# Side-chain changes in a minibinder against a PIN domain protein

The target is a predicted nucleic acid-binding protein from Burkholderiales that contains a PIN domain.

Target sequence: MKPIVIDASAAAPWFIPEERSAVSEQIYVDVVTSSGQFRAPSLWVWETSNILLTAFRRRRMSQDEFDAGLALLDACPIEFDPAPNLHYRSQTLRLAQAHGLSFYDASYLELALRLNGQLASLDRALVNAAKNCGIPCLDF

Starting binder sequence: SELREKLAQIRRAAATYRKEDWDEVWDLVPAFFALVRQARRRGGAAAEEAERAVPESIEHFREIKEKGRRQ

Structure prediction before any mutation:
């Protein structure tokens, strides 16, 4: 089976109460039931952790919801790509320039290309860039 | 235990799952994993219970996923 690269936009609705989405929640079920298929840059941990923390600080969730959100994230059997190395930096920068992406978003695109994989993302700009590169995107 | 009770709720939800039930099912999911995390932190028998509970919950999530696909 082709690996699936997942970004933080696909995960945020799992734990932000006002962003609940049956589509995104069903992606969570796919993640926990599809052992070894879902991948992400280590960046995903930083992004999802910061989204969780920021939402709590802005009073968009209770302490109980924060704790549950962290447990959801901890339960994901995502295989993380190692921290960026110099070998992939220039390719990621080139993708970012070509598609008008941040370096962080381009890191997801670069990983999907390198793995000959697919993308799970709710970020329209990232999805459009992936399609332009011939990367299949999960249908939500 | 509270973990076992939550797992039983998930099991029942999977057995009778209809698409209309999704919000109820989702409410169980974060609560269950919060209990797993707590049990793992305690260690010992609690952690062993959690290690048995997680694979069972995954089978129930697969059942829910398949039933939803058919609907």
């Amino acid at each position: 089976m082709k690996p699936i690269v997942i970004d933080a936009s696909a995960a945020a609705p799992w734990f932000i109460p006002e962003e609940r989405s049956a589509v995104s929640e069903q992606i969570y079920v796919d993640v926990v039931t599809s052992s070894g298929q879902f991948r992400a840059p280590s960046l995903w941990v930083w992004e999802t952790s910061n989204i969780l923390l920021t939402a709590f600080r802005r009073r968009r969730m209770s302490q109980d919801e924060f704790d549950a959100g962290l447990a959801l994230l901890d339960a994901c059997p995502i295989e993380f790509d190692p921290a960026p190395n110099l070998h992939y930096r220039s390719q990621t920068l080139r993708l970012a320039q070509a598609h008008g992406l941040s370096f962080y978003d381009a890191s997801y695109l670069e990983l999907a290309l390198r793995l000959n994989g697919q993308l799970a993302s709710l970020d329209r700009a990232l999805v459009n860039a992936a399609k332009n590169c011939g990367i299949p995107c999960l249908d939500f | 235990s509270e973990l076992r009770e939550k797992l039983a709720q998930i099991r029942r939800a999977a057995a009778t799952y209809r698409k209309e039930d999704w919000d109820e099912v989702w409410d169980l999911v974060p609560a269950f994993f919060a209990l797993v995390r707590q049990a793992r932190r305690r260690g010992g028998a609690a952690a062993e219970e959690a290690e048995r509970a997680v694979p069972e919950s995954i089978e129930h999530f697969r059942e829910i996923k398949e039933k939803g696909r058919r609907q």

All structures and outcomes described here were computed, and none was measured in an experiment.

1. W26V scored far below the starting design, the first baseline. In binder helix 2, W26 had lain against target W14, R20, E25, Y28 and L72 and hydrogen-bonded to E25. Valine has neither that reach nor a side-chain donor, which may explain why the variant could not be placed reliably.

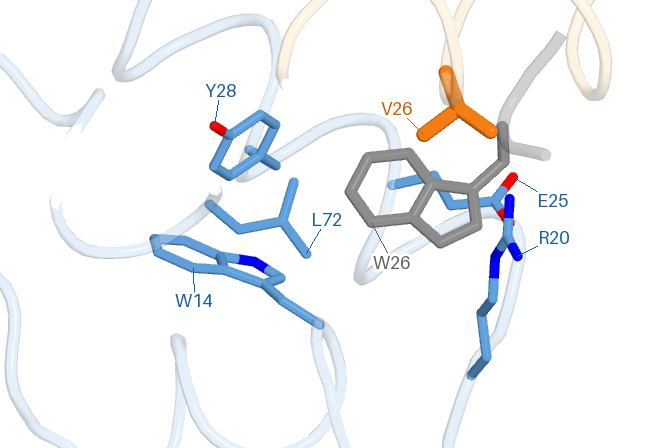
W26V is shown with the old side chain in gray, the new one in orange, and target W14, R20, E25, Y28 and L72 in blue. These views use one predicted model apiece and draw its polar contacts as dashes; the description keeps to bonds found in a majority of the models.

2. F61K ranked far worse than the baseline. F61, in binder helix 3, had only grazed target V29, V32 and T33. No dependable complex emerged with lysine, perhaps because a charge suits this largely nonpolar patch poorly.

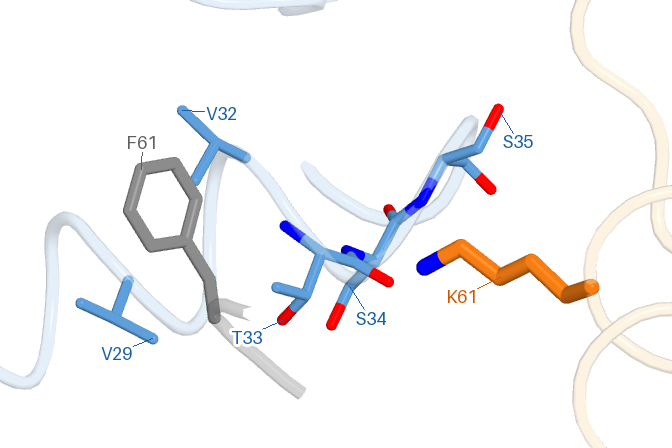
F61K is overlaid on the baseline pose near target V29, V32 and T33.

3. F61V sent computed binding sharply down and left the binder's placement uncertain. Valine kept the position nonpolar, but was probably too short to reach target V29, V32 and T33. Its branching near the backbone also tends to disfavor helices.

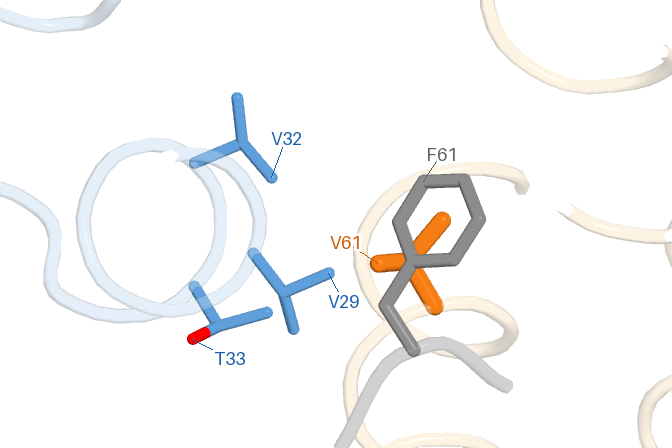
F61V is shown with target V29, V32 and T33.

4. F33Y was predicted to be very harmful. F33, in binder helix 2, had rested on target Y28, A71 and A75. Adding a hydroxyl left no clear binding mode, suggesting little tolerance here for extra size or polarity.

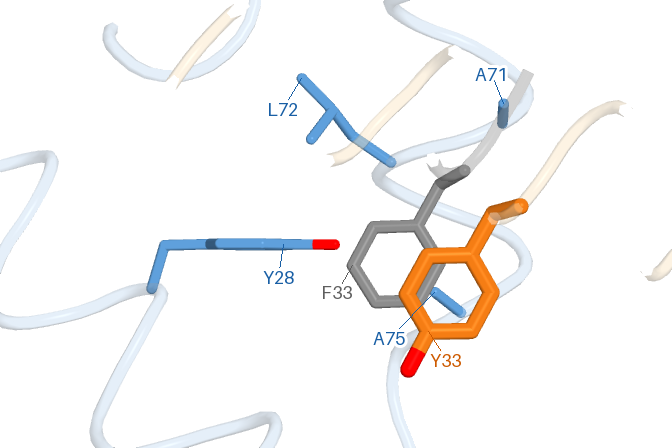
F33Y appears beside target Y28, A71, L72 and A75.

5. W26F scored far below the baseline, with no trustworthy pose. Phenylalanine is aromatic, but it is smaller than tryptophan and lacks the ring NH that can bond to target E25. An aromatic ring alone was apparently insufficient.

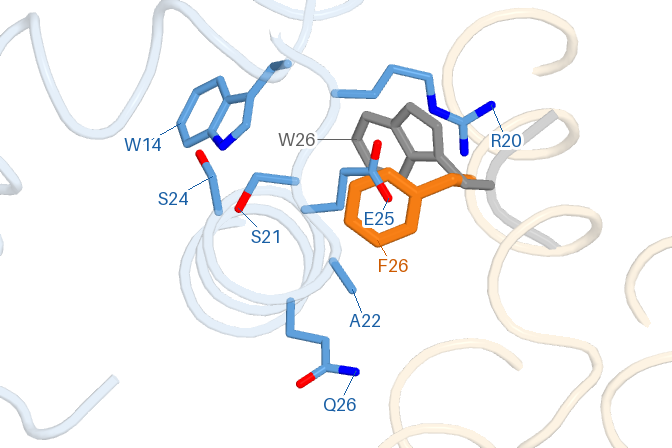
W26F is overlaid on the baseline pose near target W14, R20 and E25.

6. W22I ranked far worse. W22, in binder helix 2, had covered target A22, E25, Q26 and V29 and supplied another hydrogen bond to E25. Isoleucine offers neither a flat face nor a side-chain donor, a plausible reason why the modelled complex became unreliable.

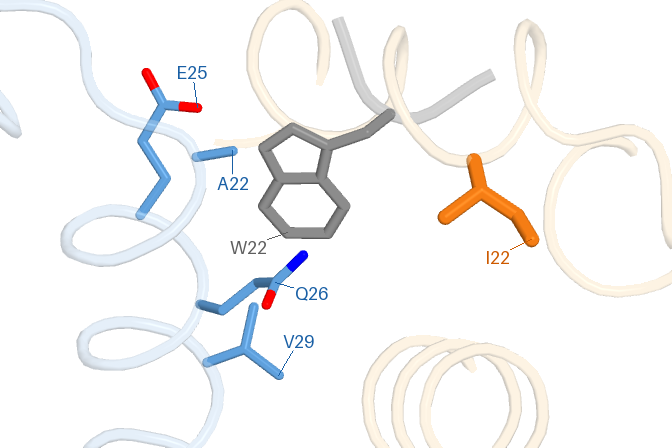
W22I is overlaid on the baseline pose near target A22, E25, Q26 and V29.

7. With R37E/A46P/F61L, computed binding went steeply down and the pose was unresolved. R37, in binder helix 2, had touched target L70 and A71 and formed a salt bridge with D74. In binder helix 3, A46 had made no steady target contact and F61 only faint ones. The effects of the charge reversal, the proline and the leucine could not be separated.

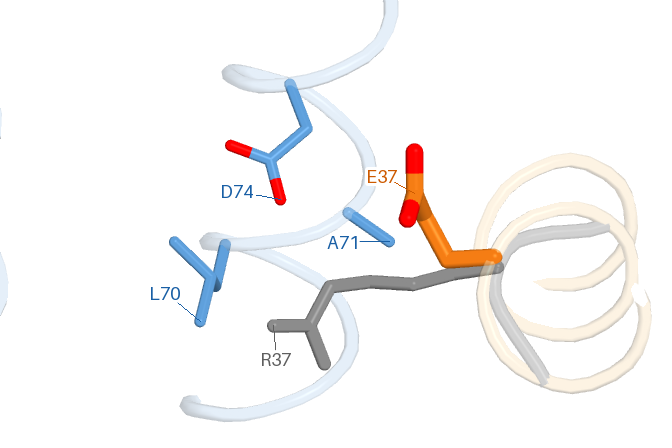
R37E is overlaid on the baseline pose near target L70, A71 and D74.

8. R62S was predicted to be strongly harmful. R62, in binder helix 3, had leaned on target T33 and hydrogen-bonded to its backbone. Serine was probably too short to do either, and the binder found no convincing position.

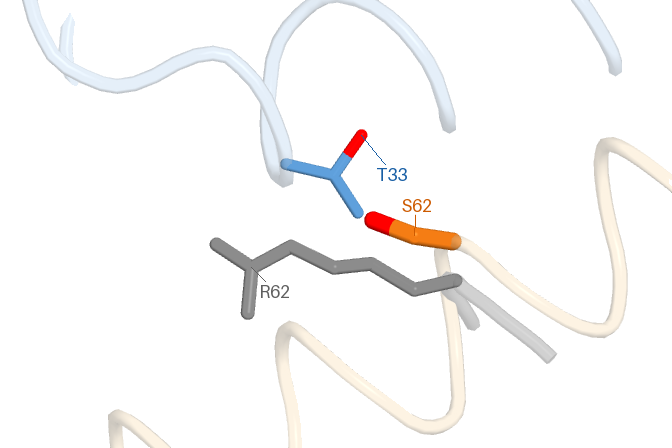
R62S is shown with target T33.

9. W22I/A34W/K65P scored far below the baseline and gave no reliable complex. Binder A34, in helix 2, had just brushed target A68 and A71, while binder K65, in helix 3, had formed a salt bridge with target D30. Added bulk and a helix-straining proline may have hurt, but W22I alone had already produced a large drop.

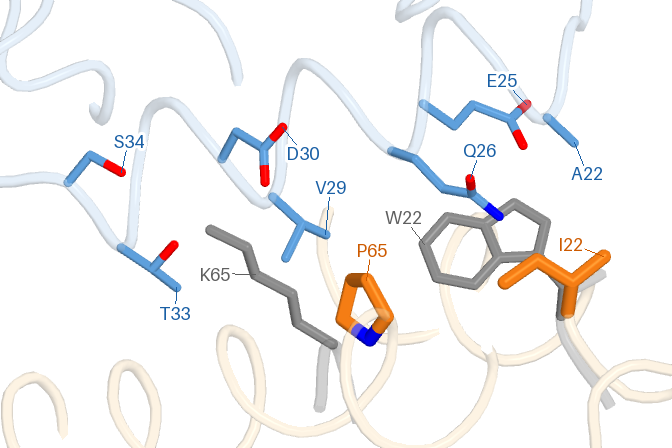
W22I and K65P are overlaid on the baseline pose near target A22, E25, Q26, V29 and D30.

10. D23L/F33E/R62M ranked far worse, and its docking was uncertain. D23L removed an acid from binder helix 2 that had sat near the like-charged target E25. However, F33E put a charge where a ring had met target Y28, A71 and A75, and R62M gave up the donor to the backbone of target T33. Either could have outweighed any relief from repulsion.

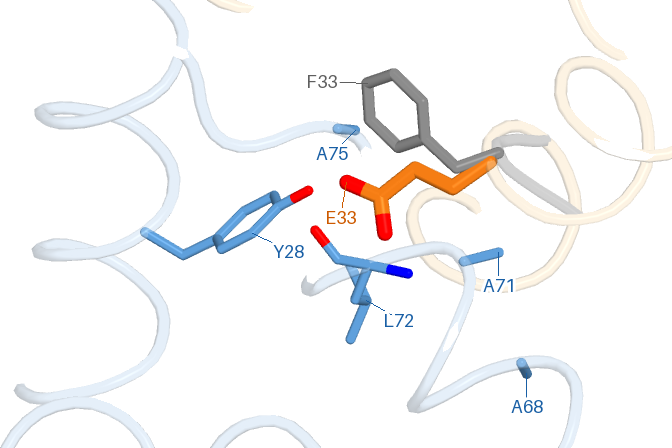
F33E is overlaid on the baseline pose near target Y28, A71, L72 and A75.

11. P30I/F61Y/K65Y scored below the baseline. In binder helix 2, P30 had rested on target L72, whereas I30 only skimmed target W14, A68 and L72. Both new tyrosines met target V29, and binder Y65 also touched target Q26, with a hydrogen bond replacing the salt bridge to target D30. Binder F33 and V36 gained contacts, but binder V29 and F33 left target Y28. New packing thus did not guarantee a better rank, though no single mutation could be blamed.

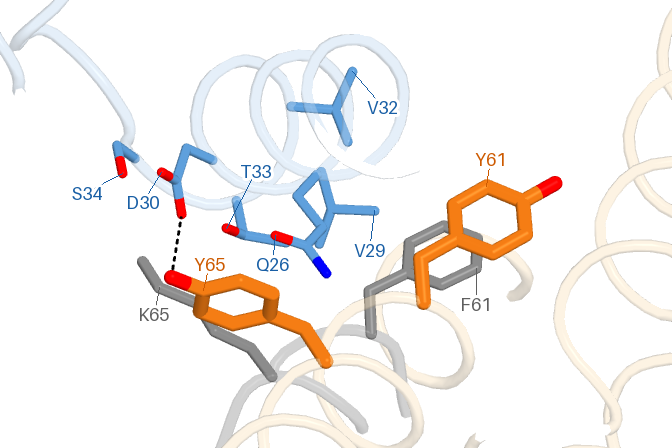
K65Y and F61Y appear beside target Q26, V29, D30, V32 and T33.

12. F61L sent computed binding sharply up and became the new baseline. Where phenylalanine had made only glancing contacts, leucine settled against target V29. Binder K65 gained packing against that same valine and a hydrogen bond to target T33. Binder D23 was no longer close to target E25, although binder D27 lost its salt bridge to target R20. Leucine probably fitted because it is uncharged, longer than valine and more adaptable than a rigid ring.

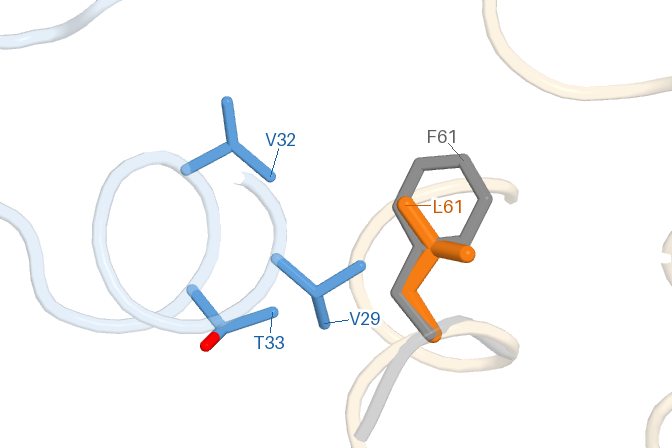
F61L is shown with target V29, V32 and T33.

13. A46P ranked about level with the baseline and was not kept. Neither residue at binder position 46 contacted the target steadily. Binder L61 and K65 lost their packing against target V29, so the contacts did not readily explain the unchanged rank.

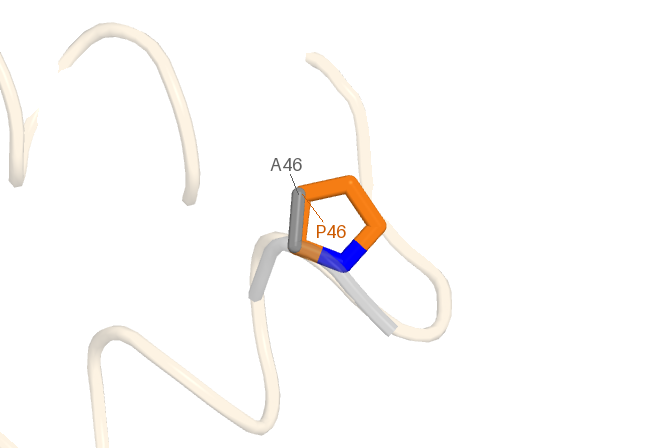
A46P is shown with no target residue close enough to draw.

14. A8E was predicted to be harmless but no help, and the baseline stayed as it was. This position in binder helix 1 made no lasting target contact with either side chain. Binder K65 stopped packing against target V29, at no evident cost.

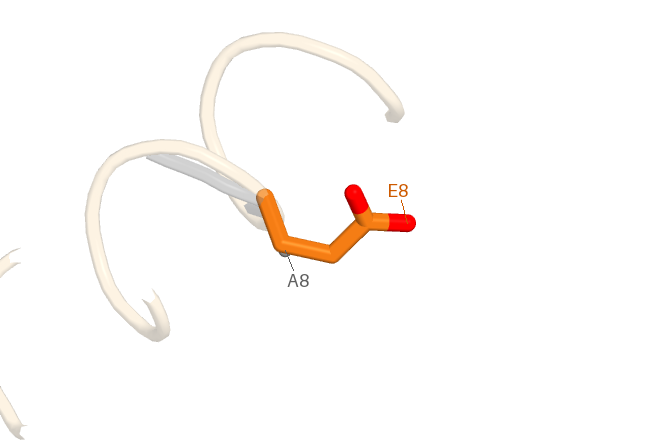
A8E is shown with no target residue close enough to draw.

15. F33W scored far below the baseline, with no credible pose. The larger ring probably did not fit where phenylalanine had met target Y28, A71 and A75. Together with F33Y, this suggested a site closely matched to phenylalanine.

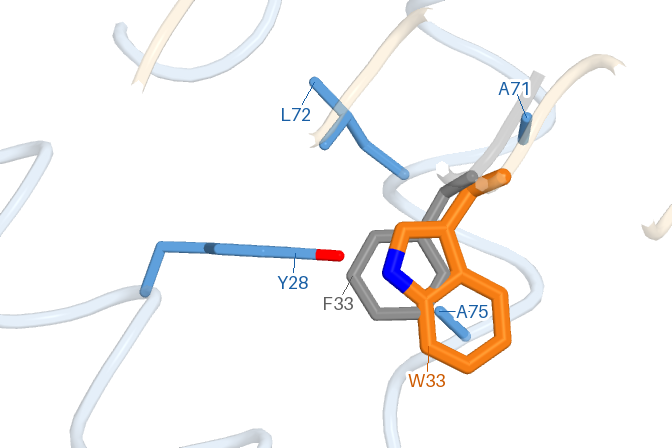
F33W appears beside target Y28, A71, L72 and A75.

16. A8E/P30V/R37E ranked better, and all three mutations joined F61L in the baseline. Binder E8 made no steady target contact, and binder V30 traded the proline's packing against target L72 for a light touch on target A68. Binder E37 lay against target D67 and L70, with a like-charge approach to target D74 replacing the salt bridge. Elsewhere, binder D27 regained its salt bridge to target R20, and binder D23 again neared target E25. Binder F33 reached target L72, while it and binder V29 left target Y28. These mixed changes did not clearly explain the gain or single out a mutation. R37E and F61L had also been paired in variant 7, so the accompanying mutations evidently mattered.

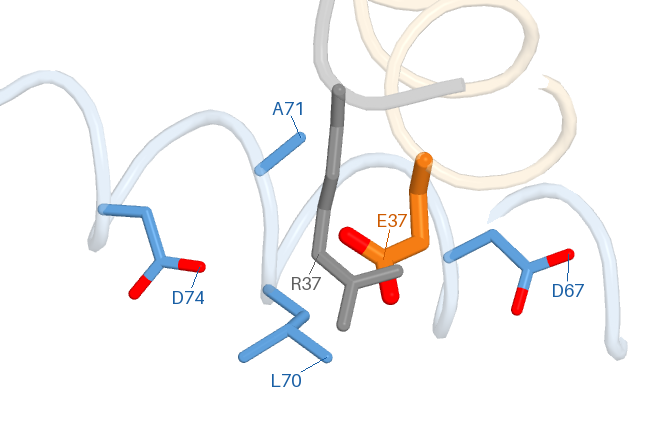
R37E is shown with target D67, L70, A71 and D74.

17. W26K drove computed binding far down and was not kept. Lysine formed a salt bridge with target E25 but lost the tryptophan's contacts with target W14, R20, Y28 and L72. Binder W22 also came away from target A22 and Q26, and binder D23 lost a salt bridge to target R20. One charge pair apparently could not replace the broad packing of the rings.

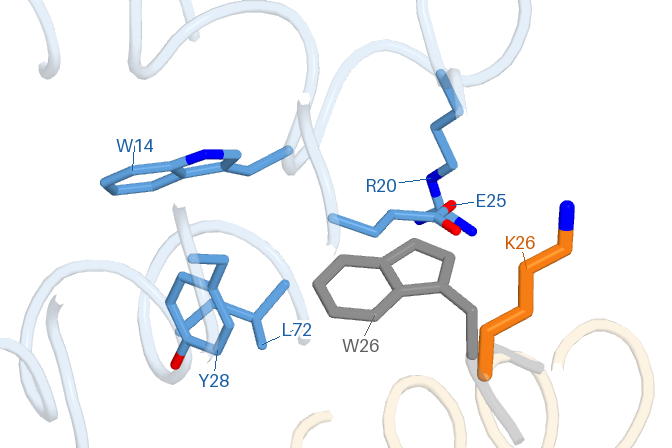
W26K appears beside target W14, R20, E25, Y28 and L72.

The best design overall was variant 16, which carried A8E/P30V/R37E/F61L, ranked far better than the start and had a confidently predicted interface.

Final binder sequence: SELREKLEQIRRAAATYRKEDWDEVWDLVVAFFALVEQARRRGGAAAEEAERAVPESIEHLREIKEKGRRQ

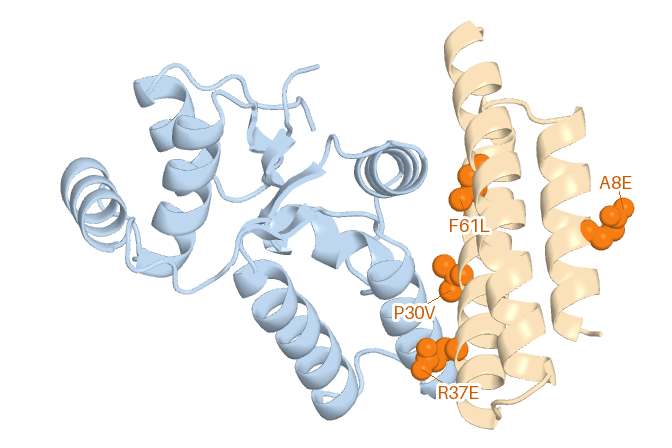
The whole final complex is shown with the target in pale blue, the binder in pale orange and the side chains that differ from the start as orange spheres.

The predictions favor a binder that presents three aromatic side chains from helix 2. Tryptophans at positions 22 and 26 combine broad packing with hydrogen bonds to target E25, and phenylalanine at 33 fits against target A71, L72 and A75. On binder helix 3, they favor leucine at 61 against target V29, the only single mutation that improved the rank, and arginine at 62 reaching the backbone of target T33. Binder I58 added packing against target V32 and T33 but was never varied.

Around this core, the final model placed binder D23 and D27 opposite target R20, and binder R40, R41 and K65 opposite target D74, D67 and D30, respectively. None of these salt bridges was tested alone, and binder E8, V30 and E37 were favored only as a group. The predictions argue against shrinking either tryptophan, enlarging binder F33 or making it more polar, shortening binder R62 to serine, and placing lysine or valine at binder position 61.